Designing a minibinder against a DUF2787 domain-containing protein from Vibrio

Our target is a Vibrio DUF2787 domain-containing protein, possibly just one domain of it: MEVSDLVGTNTRQMSYYRHRQGLHPIEVQFKRESASSPWLVVFFASFSYTDDNSTTVEPELYFHLVNRWCYQPDVGSTDLSHPEVLELLSVWMKAFARHLSRNLFDDVQLTMVATFN

Our starting binder is: EEEDPEDDPNDPPRTRRIKRFIRKMKKRKTKKAALAALLEYRLEEAGEDADSEESVEDVIESLMKALLKAAKKKGGKKQSAEAKALIDEMLAQ

Every structure and outcome here is a computational prediction, untested by experiment.

1. We begin with L63F+Q79N+E89V, made on the starting binder, which is our template until something outperforms it. L63 in helix 3 rests against the target's F44, M93, F96 and A97. Loop residue Q79 hydrogen-bonds to the backbone of target L110, and E89 in helix 4 forms a salt bridge with target R32. Predicted engagement of the target wanes. F63 trades target A97 for V28, and both polar links disappear. The bulkier ring or the lost backbone bond may be responsible.

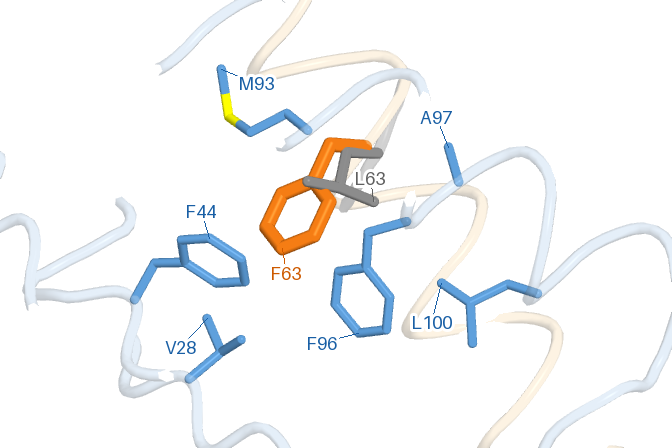
L63F, with the old side chain gray, the new one orange, and target residues including F44, M93 and F96 blue. Only one of the repeated predictions is pictured each time, with dashes for its possible hydrogen bonds; the text follows the consensus of the predictions, so the two can differ.

2. Next comes L67F+Q79R+L86K. L67 in helix 3 sits among the target's T9, V28, F30 and L100, Q79 holds target L110, and L86 in helix 4 meets target V7, W39 and M112. This combination is predicted to be severely detrimental to binding. The binder can no longer be placed reliably, so we have no contacts to read. Crowding one hydrophobic patch while putting charge into another is a plausible cause.

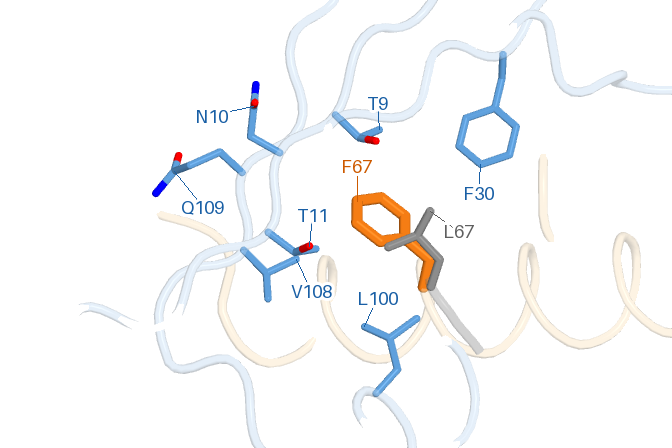
L67F among target T9, F30, L100 and V108.

3. Consider K32W+S52Q+L63V. K32 in helix 2 touches target V75, loop residue S52 hydrogen-bonds to target K94, and L63 occupies its hydrophobic patch. The computed verdict: little change in affinity, so the template stays. W32 reaches target T78 and V85, Q52 has a backbone hydrogen bond with target K94, and V63 keeps most of leucine's partners. A smaller side chain seems sufficient at 63.

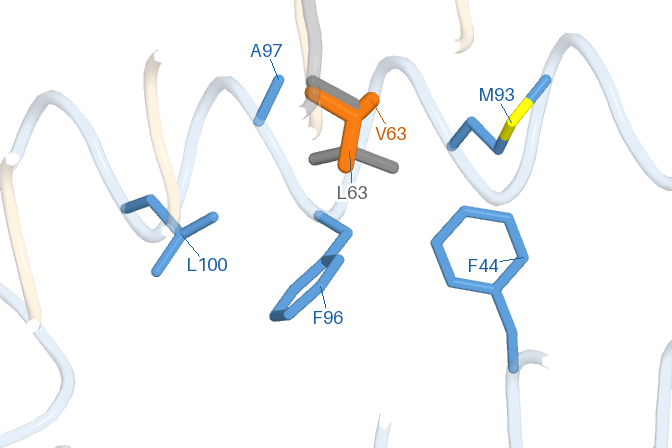
L63V beside target F44, M93 and F96.

4. In M25R+K31R, we replace loop residue M25, which grazes target Q72, and K31 in helix 2, which lies against target D74. The pair makes predicted binding scarcely different. R31 adds target T50 and P73, R25 remains peripheral, and binder D49 loses its salt bridge to target R98. These changes may offset one another.

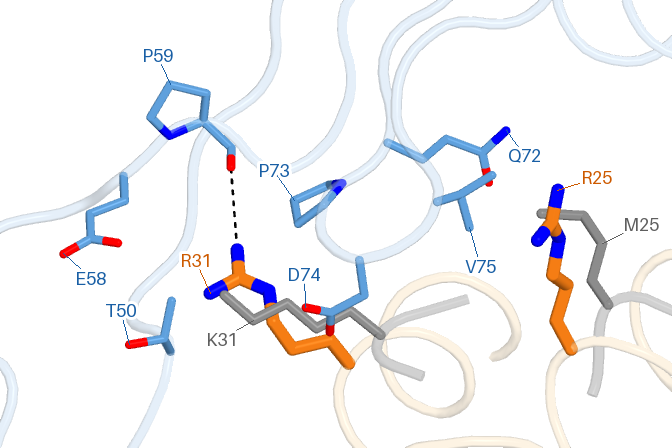
M25R+K31R near target Q72, P73, D74 and V75.

5. Now take A66L+Q79Y. A66 in helix 3 touches target L100, and Q79 lies along target Q109 and L110. Modelled affinity stays about level with the template. L66 adds target A97 and Y79 preserves the backbone bond to target L110, but binder G75 and A83 lose their hold on that strand. A gain at one site could be masking a cost at the other.

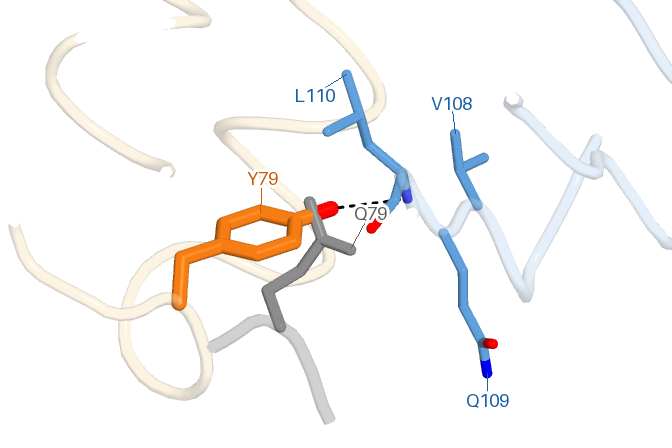
Q79Y alongside target V108, Q109 and L110.

6. Candidate F21K+A46W changes F21 in helix 1, which leans on target E84 and L88, and A46 in helix 2, which has a backbone hydrogen bond with target R98. Predicted engagement persists essentially unchanged. K21 finds no lasting partner, while W46 covers target A95 and H99 and hydrogen-bonds to the histidine. Perhaps the new ring compensates for the one removed.

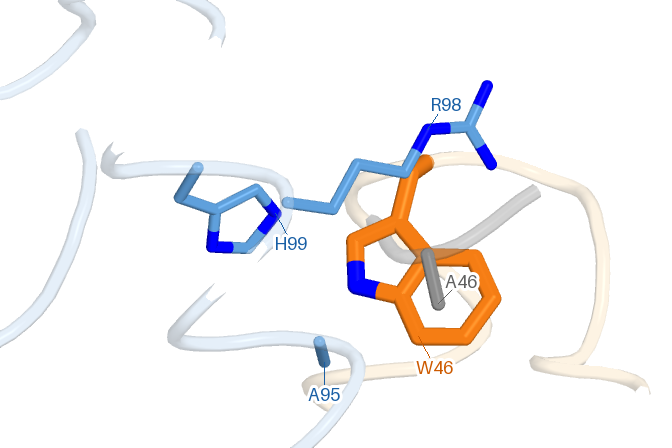
A46W near target A95, R98 and H99, with the earlier binder superimposed on the new pose.

7. We turn to R42Y+A66L. R42 in helix 2 rests on target W92 and A95, and A66 on target L100. These mutations are predicted to benefit binding, and the candidate becomes the template. Y42 keeps arginine's partners, L66 adds target A97, and binder A46 and A71 pick up target A95 and V108, respectively. An aromatic ring probably suits this nonpolar surface better than a charge does, although neither mutation is tested alone.

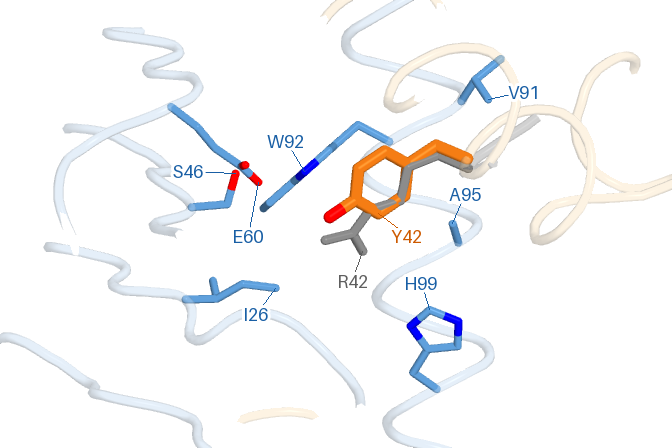
R42Y beside target V91, W92 and A95.

8. On that template we try L63S+L67I, both in helix 3, where L63 faces target F44, M93, F96 and A97 and L67 faces target T9, V28, F30 and L100. The prediction: about the same affinity. S63 makes only faint contact, while I67 keeps leucine's partners and adds target F96. Isoleucine may be covering some of the vacated surface.

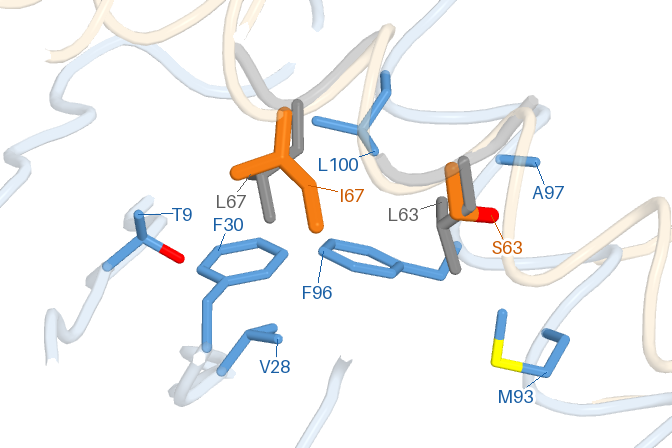
L63S+L67I among target V28, F30, M93, F96 and L100.

9. E45S+E89L removes two acids. E45 in helix 2 has hydrogen bonds with target R98 and H99, and E89 pairs with target R32. This leaves expected binding much as it was. S45 only brushes the target and L89 disengages, while binder Y42 gains a hydrogen bond to target S46. The original polar links may be worth little, since water competes for such groups.

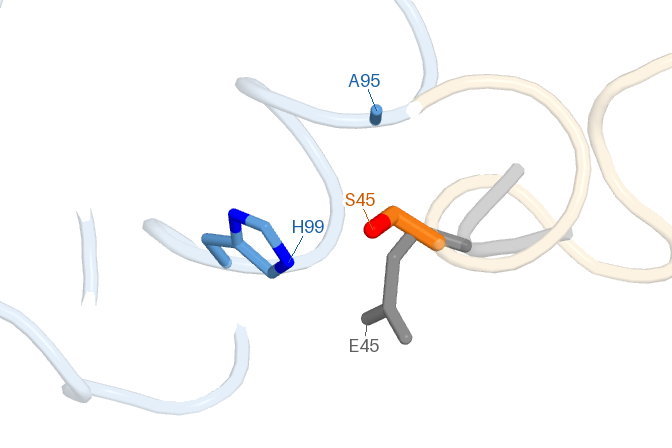
E45S near target A95 and H99.

10. Next is R14K+A83S+I87M. R14 in helix 1 touches target E87 and sits near the like charge of target K94, while A83 and I87 in helix 4 both meet target L110. Computed affinity stays roughly level. M87 maintains its contact, S83 loosens, and K14 still faces a positive neighbour. The chemistry may simply be too similar to matter.

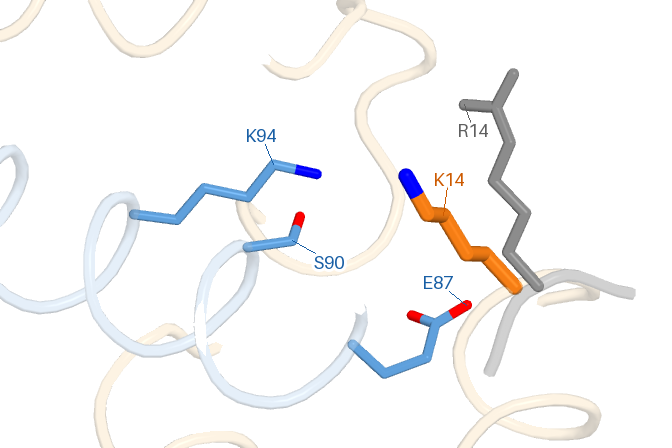
R14K near target E87, S90 and K94, with the earlier binder overlaid on the new pose.

11. K19R+F21M alters helix 1, where K19 has no regular partner and F21 lies against target E84 and L88. Modelled engagement intensifies, and both mutations join the template. M21 touches target P83, E84 and E87, while R19 remains free. Binder R14 gains a hydrogen bond to target S90, and binder L38 reaches target L88. Flexible methionine might let the helices settle differently, but we cannot separate its effect from arginine's.

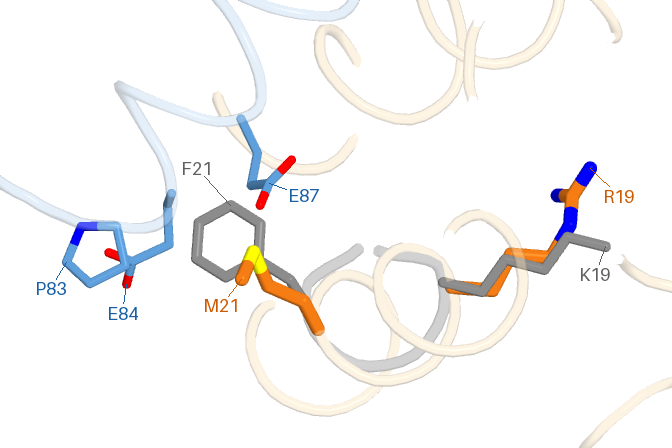
K19R+F21M with target P83, E84 and E87, the earlier binder aligned to the new pose.

12. With P12T+V59L, we change loop residue P12, which has no stable target contact, and V59 in helix 3, which touches target M93 and K94. The pair is predicted to be about neutral for binding. T12 stays unengaged and L59 keeps the same partners, suggesting that its extra carbon adds little.

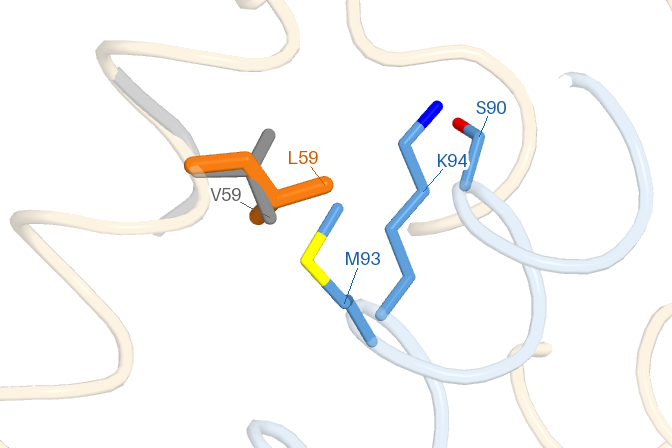
V59L beside target S90, M93 and K94.

13. P12T+M25R combines that same free proline with loop residue M25, now resting on target E84. The modelled result: no appreciable change in affinity. Yet T12 hydrogen-bonds to target Q29, and R25 forms a salt bridge with target E58, while binder R14 loses its links to target E87 and S90. This region appears to exchange one placement for a comparable one.

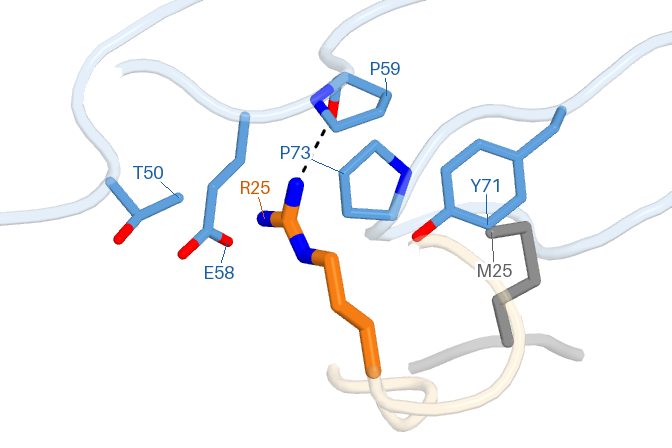
M25R near target E58, P59 and P73, with the earlier binder superimposed on the new pose.

14. Consider L35T+Q79Y. L35 in helix 2 now only skims target V75, E84, V85 and L88, and Q79 holds target Q109 and L110. These mutations make predicted binding hardly different. T35 hydrogen-bonds to target Q72 and Y79 keeps the backbone bond, but binder G75 again loses its bond to target Q109. Gains and losses may cancel.

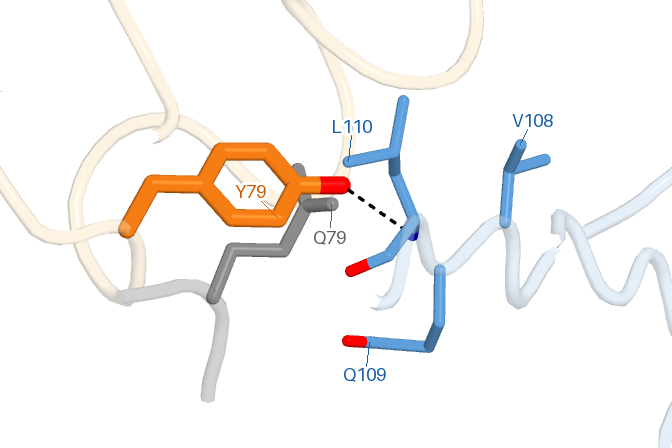
Q79Y against target V108, Q109 and L110.

15. Now we try K26P+K31R+L35T. Loop residue K26 has no consistent partner, and in helix 2, K31 and L35 make only glancing contact around target V75. Predicted affinity rises, giving us a new template. T35 hydrogen-bonds to target Q72 and nestles against target E84 and L88. R31 meets target T78, and P26 grazes target D74. Helix 2 probably seats more closely. K31R and L35T each appear in earlier neutral candidates, so the proline or the combination may matter.

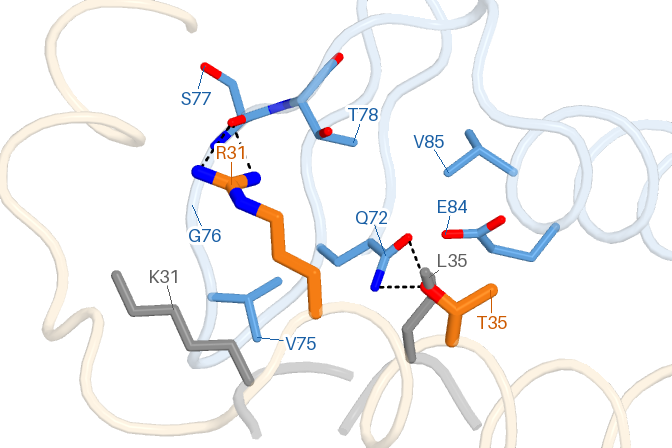
K31R+L35T near target Q72, T78 and E84.

16. D11S+R28N changes two loop residues: D11 hydrogen-bonds to target N67, and R28 just reaches target D74. Computed engagement persists largely unchanged. Neither replacement holds on to the target, which suggests those contacts are dispensable.

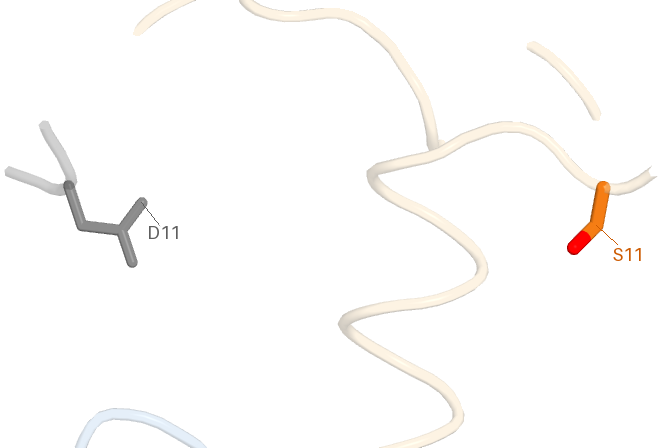
D11S, with the earlier binder overlaid on the new pose and no target residue near enough to show.

17. Take K29V+D49E+A71Y. In the loops, K29 forms a salt bridge with target D74, and D49 brushes target K94 and R98. A71 in helix 3 touches target V108. Expected affinity falls relative to the template. V29 loses the bridge. Y71 spreads over target V108, Q109 and L110, but binder A70, G75 and Q79 lose contacts there. The ring may displace its neighbours, and the missing charge may also count.

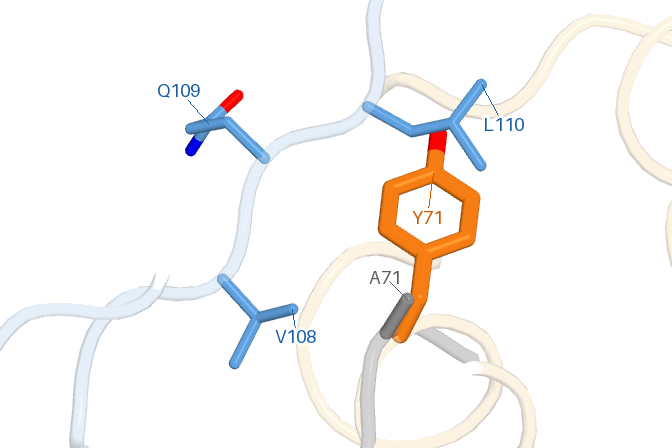
A71Y alongside target V108, Q109 and L110.

18. In Y42I+Q93M, we replace Y42 of helix 2, now against target L61, V91 and W92, and the terminal Q93, which touches target W39. The pair makes predicted binding weaker. I42 no longer reaches target L61, M93 makes only light contact, and binder R31, K32 and T35 lose interactions. The shorter side chain at 42 may unsettle helix 2, though Q93M could contribute.

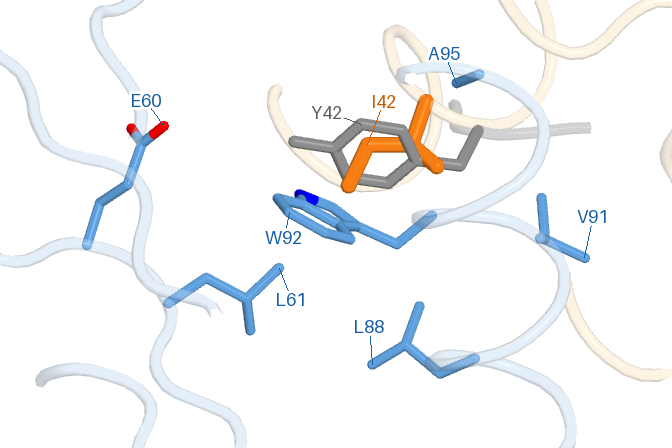
Y42I among target L61, V91 and W92.

The best design is therefore candidate 15, carrying K19R+F21M+K26P+K31R+L35T+R42Y+A66L. It is predicted to bind far better than the start, with a confidently modelled interface.

Its sequence is: EEEDPEDDPNDPPRTRRIRRMIRKMPKRKTRKAATAALLEYYLEEAGEDADSEESVEDVIESLMKLLLKAAKKKGGKKQSAEAKALIDEMLAQ

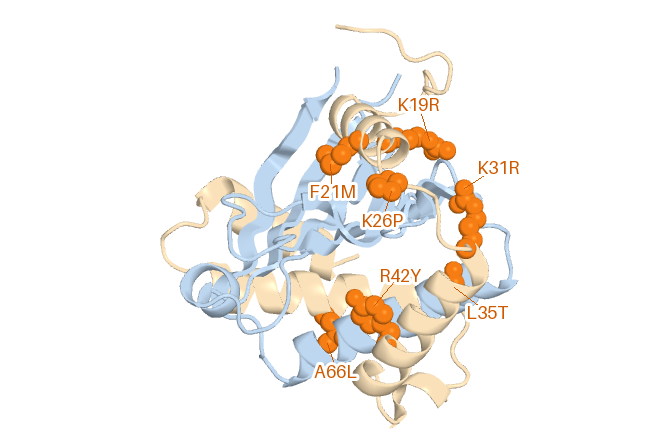
The whole final complex, with the target pale blue, the binder pale orange and the mutated side chains as orange spheres.

So what does this target want? The predictions favor a broad hydrophobic face. Binder V59, L63, M64, L66 and L67 in helix 3 cover the surface around target F30, F44, M93, F96 and L100, while binder L86, I87 and M90 in helix 4 meet target W39, L110 and M112. In helix 2, they favor an aromatic residue at 42 against target W92 and a small hydrogen-bonding residue at 35 facing target Q72, although each arrives with other mutations. Along the target's V108 to L110 strand, they favor small residues at binder 70 and 71, with the hydrogen bonds from binder G75 and Q79 intact.

The changes to avoid, all judged in combinations, are larger rings at binder 63, 67 or 71, charge at 86, and removal of the ring at 42 or the salt bridge at 29. Smaller residues at 63 are tolerated, as is losing the polar links at 11, 45 and 89. Helix 1 changes partners between models, so its contacts are a less certain guide. Above all, the predictions favor new contacts that leave the neighbouring packing in place.